Client: Which surface of the quinol monooxygenase YgiN does my nanobody cover? The target sequence is MTIIVAGKLLLKAGMREEFIEKSIPAILLARQNKACVDFSVSPDSVDANRVNIFEQWTTEEALTKFRDSGPESDTLSMVEVVDIKEFTL

The starting binder is QVKLQESGGGLVQPGESLTLSCAVSVRLDIQWIYGWYRQAPGKQREMVASIAGFNLRAYLDSVKGRFTVSRDNTKNTVKLQMNSLKPEDTAIYYCNAFLRSEDGRLDYWGQGTQVTVSS

Folding the sequences together gives this model.
């Protein structure tokens, strides 16, 4: 099973660098998970207030456990738009 | 179509703890943001805590360190752990699920549960 999570977050002006920095613990933990093929939070090359999300997981169980129990970040106040989708291949 | 049902409210003494739970009738995808809001008599409704799909959270400053929001996707529930409760935390607490997209905002609200901290 292949699960792709991909899309964008639009952030409040000036928050992107801090948002990415505070996301690093979750990225590192996800990349250590054997069911996580890849996990990235990347700045967009055109829109300074946008980050691009890409995750690839081998099981829905591992993805769900990570979302429920992974490192907490107090960064949701920085986010104005969530445009992320989940695809099962 | 989405129904939210709060439980766990009640009357407590200052310094005590409560856990609020919100049952969500259907699984919502990763774009949805869950929130806990409260409204005290004579005041405007305020966001207390919110959670989105990447373990992203936000908290009202006055509850930071005392309240914790969490979700359990297998049970379709969102929880608010409230520790070190104070009389000023007395309010009706509402569960909310919303989309915040470029096309606008869509909200679903629960009916609310009363939390009373004796003074």

Consultant: It covers a helix around target R67, the following loop through to L76, and a strand around V82. Numbering runs sequentially along each chain, without an antibody scheme. All structures and outcomes here are computed, so my verdicts reflect predicted interfaces rather than measured affinities. Each candidate is compared with the reference, the best design so far.

Client: What would you expect Q31->N/R100->I to do to binding strength?

Consultant: Probably strengthen it, so this becomes the reference. In CDR1, N31 keeps glutamine's contact with target I84, adds V82 and hydrogen-bonds to the I84 backbone. In CDR3, I100 gives up arginine's hydrogen bond to target V79 but lies along V79 through V82, keeping the backbone bond to V82. Isoleucine plausibly suits this valine-rich stretch, though either change could be responsible.

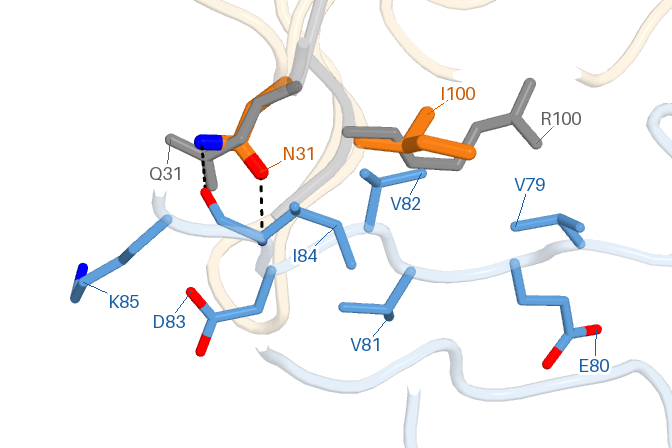
Q31->N/R100->I beside target V79 through K85, with old side chains gray, new ones orange and target residues blue. Only one of the repeated predictions is pictured each time, with dashes for its possible hydrogen bonds; only those that persist from model to model count as bonds in the text.

Client: What does F54->M do to affinity?

Consultant: Nothing meaningful is predicted, so the reference stays. In CDR2, phenylalanine touches target L9, V82 and I84, while methionine touches I53 and I84. One hydrophobic side chain seems to stand in for the other.

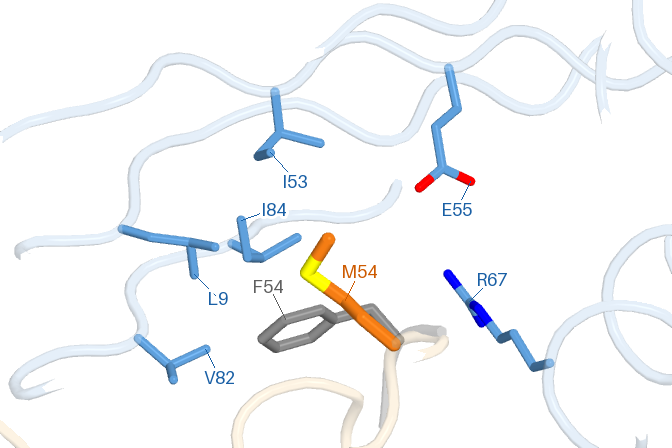
F54->M with target L9, I53, V82 and I84.

Client: Is R27->L/N31->A/N55->F worth pursuing?

Consultant: No, it is predicted to bind worse. Binder position 27 has no steady contact either way. A31 loses the hydrogen bond to target I84, and CDR2's F55 leaves target F66 and R67 for S23 and A26. Either could explain the decline.

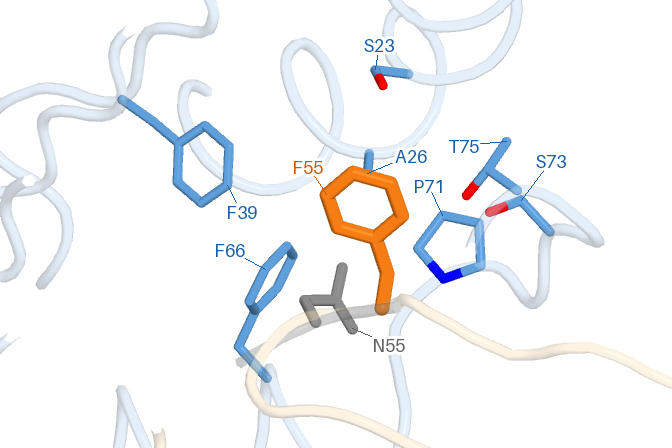
N55->F with target S23, A26 and F66.

Client: Does L56->Q strengthen the hold on the target?

Consultant: No, modelled binding gets weaker. This CDR2 leucine rests against target F19 and L76. Glutamine keeps L76 and hydrogen-bonds to S73 and T75, but loses F19. The polar bonds apparently cannot replace leucine's hydrophobic fit.

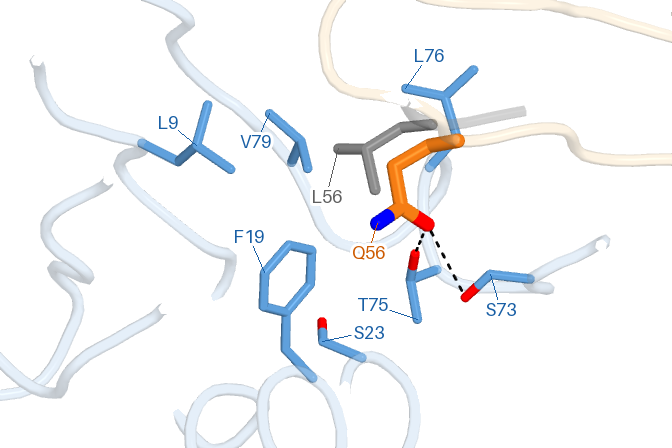
L56->Q with target F19, S73, T75 and L76.

Client: What would you expect from R57->T?

Consultant: Probably stronger binding, and it is carried forward. In the reference, this CDR2 arginine only skims the target loop. Threonine sits against target E72 and makes backbone-to-backbone hydrogen bonds with S73, T75 and L76, while binder N55 gains one with S73. The shorter, branched side chain may help the two backbones align.

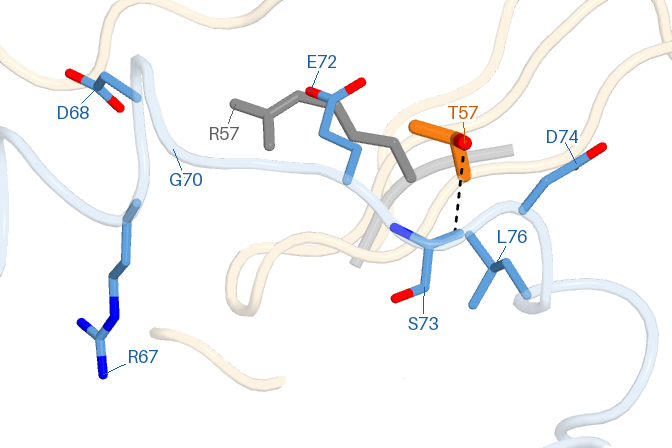
R57->T with target E72, S73, D74 and L76.

Client: How does R27->T/L56->D affect affinity?

Consultant: It lowers predicted affinity sharply. Binder position 27 again has no stable partner. D56 abandons target F19 and L76 for the backbone of D74 and T75. I suspect the cost comes from replacing a hydrophobic contact with negative charge beside an acidic loop.

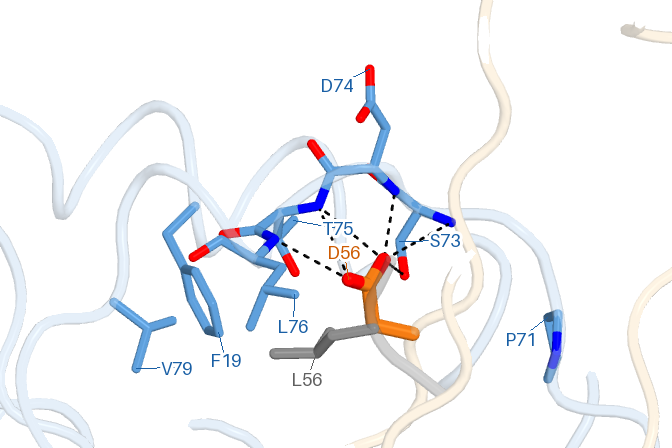
L56->D with target F19, D74, T75 and L76.

Client: Is I30->V/S50->A/F54->S worth pursuing?

Consultant: Yes, it is predicted to bind better and becomes the reference. CDR1's V30 keeps target R67 and I84 but drops E86, and CDR2 position 50 only grazes target L76 either way. S54 trades target L9, V82 and I84 for F66, while binder N55 rearranges its bonds and reaches target E72. Smaller side chains may let CDR2 settle differently, but no single change can take the credit.

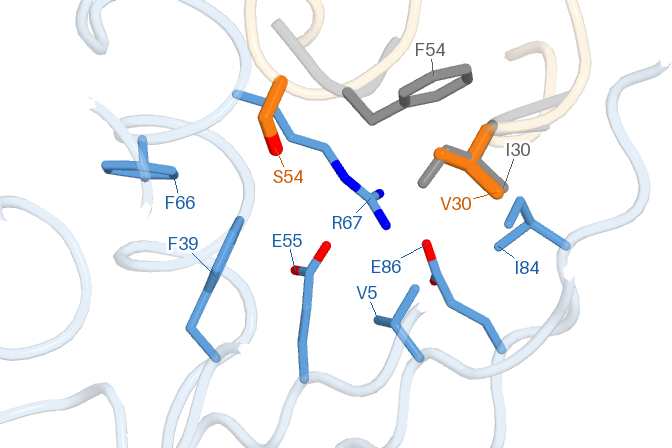
I30->V/F54->S with target F66, R67, I84 and E86.

Client: Does A50->S/S54->M/F98->R tighten the hold?

Consultant: No, computed binding weakens. Binder position 50 still only brushes target L76, and CDR3 position 98 has no steady contact before or after. M54 reaches target I53 instead of F66, and binder N55 and T57 lose hydrogen bonds to target R67 and E72, respectively. Methionine may shift CDR2, although it was tolerated earlier and is not isolated here.

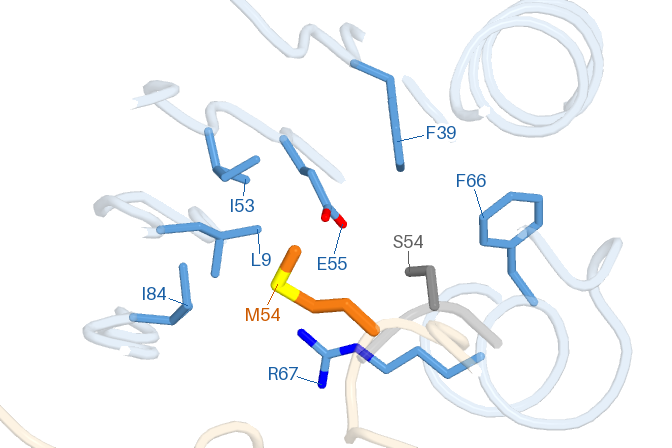
S54->M with target I53, F66 and R67.

Client: What would you expect T57->R to do?

Consultant: Probably weaken binding. Arginine retains the backbone bonds to target T75 and L76 but loses S73 and E72, and binder N55 loses its bonds to target R67 and G70. The predictions thus prefer threonine in both directions, even though arginine's charge could complement this acidic loop.

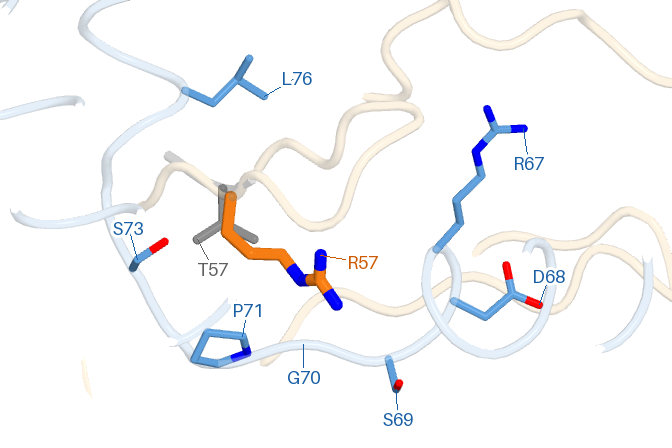
T57->R with target R67, G70, S73 and L76.

Client: What does L56->S/S101->Y/E102->R do to affinity?

Consultant: Predicted affinity falls steeply, and the binder cannot be placed reliably, so its new contacts are unknown. In the reference, L56 meets target F19, CDR3's S101 grazes target V81, and E102 forms a salt bridge with target K8. Shrinking the leucine and reversing that charge are both plausible causes.

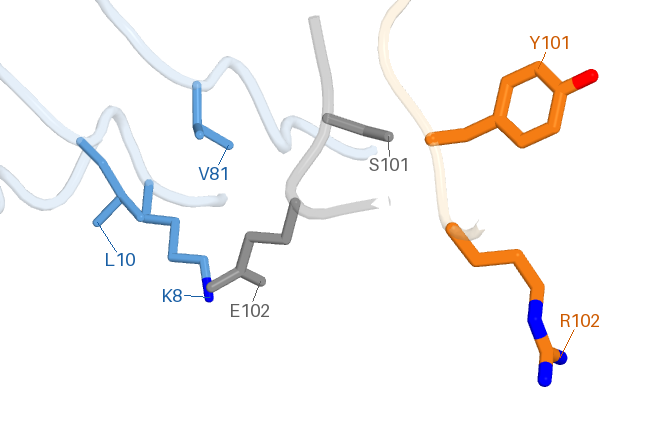
S101->Y/E102->R laid onto the reference's pose, with target K8, L10 and V81.

Client: Is S54->D/N55->S/S101->D worth pursuing?

Consultant: No, it is predicted to bind far worse, with no trustworthy arrangement to inspect. The changes replace S54, which touches target F66, and N55, which bonds to target R67, G70 and S73. They also add negative charge near an already acidic surface. I cannot separate these effects.

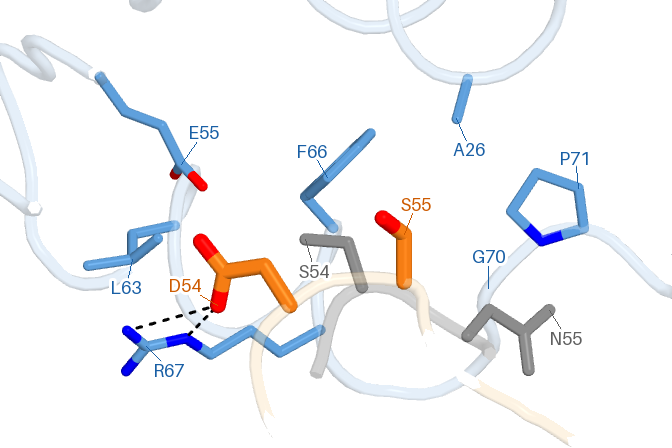
S54->D/N55->S with target E55, F66, R67 and G70.

Client: Does L56->F strengthen the hold?

Consultant: No, modelled binding is much weaker. Phenylalanine keeps target F19 and adds S73 and L76, but binder T57 loses its backbone bond to S73. The ring may be too bulky, which suggests that shape matters here as well as hydrophobicity.

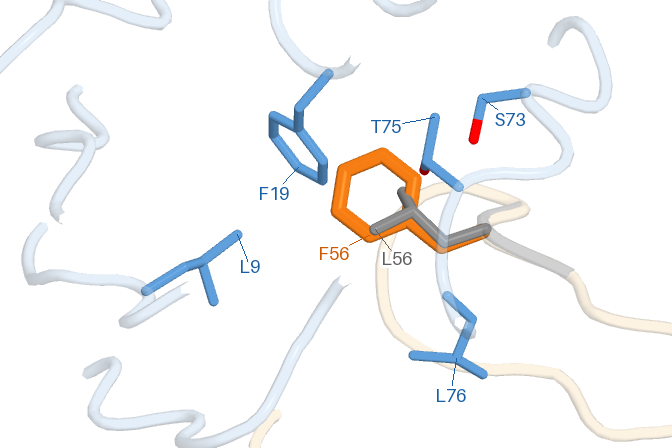
L56->F with target F19, S73 and L76.

Client: What would you expect from I51->F?

Consultant: Probably weaker binding. Both side chains at this CDR2 position have only marginal contact with target L76, so the effect looks indirect. Binder S54 gains bonds to target E55 and R67, but N55 loses its bonds to R67 and G70, perhaps because the ring reshapes CDR2.

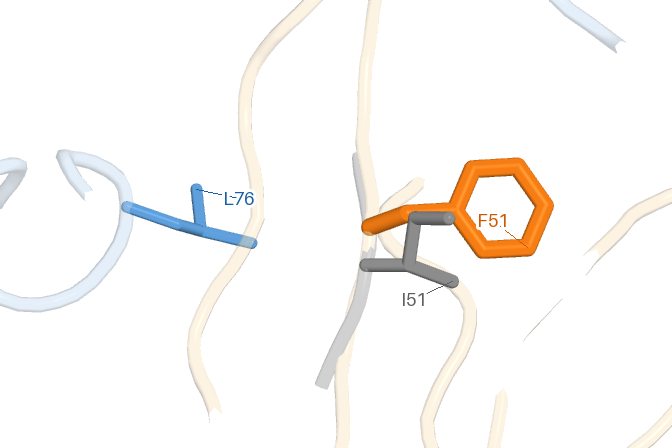
I51->F with target L76.

Client: How does A58->E/E102->D affect affinity?

Consultant: It lowers it in the prediction. CDR2's E58 keeps target S77 but loses alanine's contact with L76. D102 hardly reaches target K8, L10 and V81, and the salt bridge disappears. Aspartate has the same charge as glutamate but may be too short, though either change could contribute.

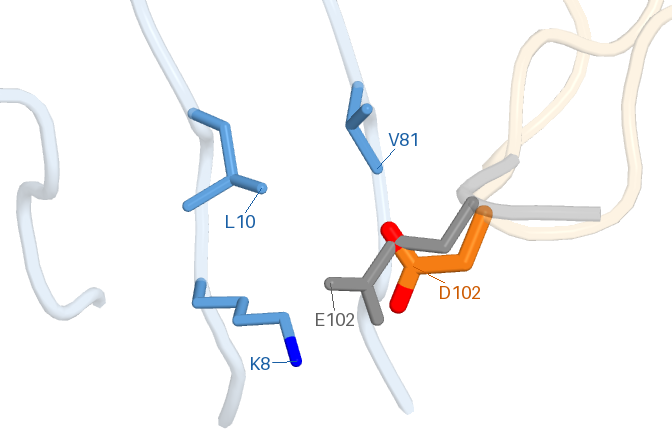
E102->D with target K8, L10 and V81.

Client: Is L56->I/I100->K worth pursuing?

Consultant: No, predicted binding is far worse. I56 moves from target F19 to T75 and L76. K100 keeps the backbone bond to target V82 and gains a hydrogen bond to V79, but loses isoleucine's close fit against the valines, much like the original arginine. Binder E102 also loses its salt bridge. Both changed sites appear to give up a hydrophobic fit.

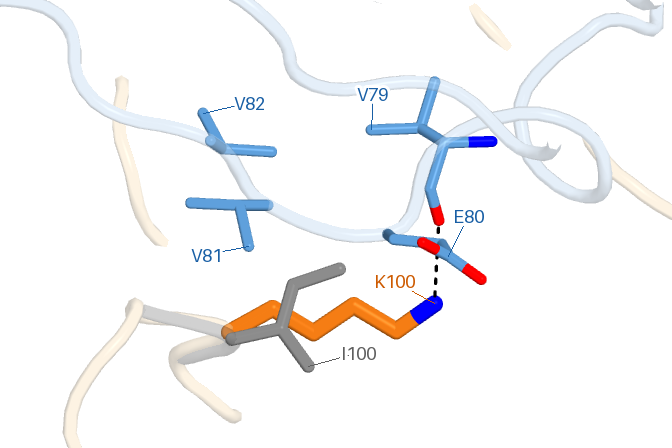
I100->K with target V79, E80, V81 and V82.

Client: Does V30->M/S54->F/E102->W strengthen the hold?

Consultant: No, computed binding gets much weaker. M30 keeps target R67 and I84 and adds V5, while F54 swaps target F66 for I53. W102 finds no lasting partner, forfeiting K8, L10 and V81. That loss is a likely contributor, especially as earlier references accommodate F54.

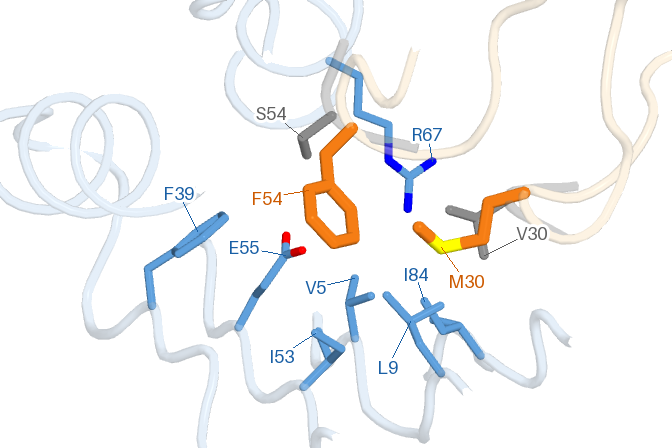
V30->M/S54->F with target V5, I53, R67 and I84.

Client: What would you expect I33->L to do?

Consultant: Probably weaken binding. In CDR1, leucine keeps isoleucine's contact with target L76 and adds V82. However, binder N31 loses target V82, S54 loses F66, and N55 rearranges its bonds. These exchanges do not clearly explain the decline.

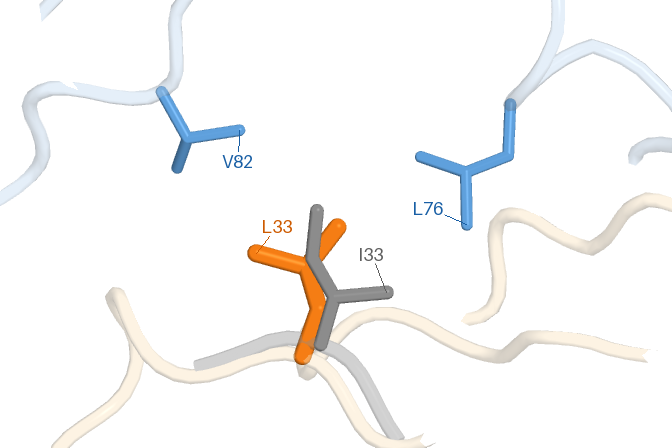
I33->L with target L76 and V82.

Client: Which design comes out best overall?

Consultant: The one carrying I30->V/Q31->N/S50->A/F54->S/R57->T/R100->I. It has a confidently modelled interface and is predicted to bind far better than the starting design. Its sequence is QVKLQESGGGLVQPGESLTLSCAVSVRLDVNWIYGWYRQAPGKQREMVAAIAGSNLTAYLDSVKGRFTVSRDNTKNTVKLQMNSLKPEDTAIYYCNAFLISEDGRLDYWGQGTQVTVSS

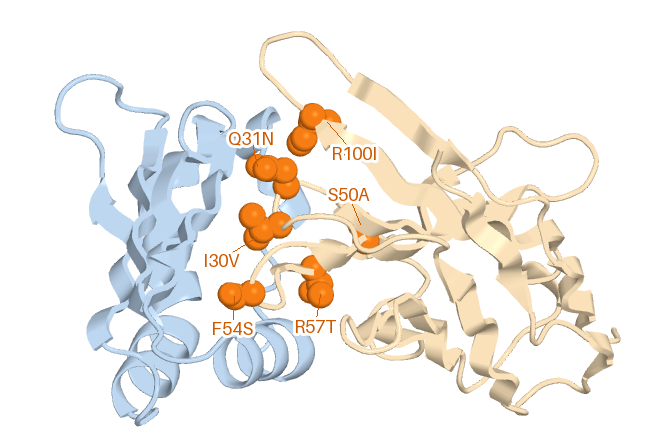
The final complex, with the target pale blue, the binder pale orange and side chains that differ from the start as orange spheres.

Client: What does this target want from a binder?

Consultant: The predictions favor backbone pairing at two sites, supported by well-fitted side chains. Along the target's R67 to L76 stretch, they favor binder N55 and T57 for hydrogen bonding, with L56 against target F19. Threonine and leucine have the clearest support, because both are tested by single changes.

On the target strands, they favor hydrophobic I100 along V79 through V82, N31 bonding to I84, and E102, long and acidic enough to reach K8. Small residues at binder positions 30, 50 and 54 do well together. Those preferences all rest on combined changes and are less certain.

They disfavor polar or aromatic replacements for L56, arginine at 57, phenylalanine at 51 and leucine at 33, and probably positive charge at 100 or loss of the salt bridge at 102. Above all, they discourage gaining a contact at the expense of CDR2's backbone bonds to the target loop.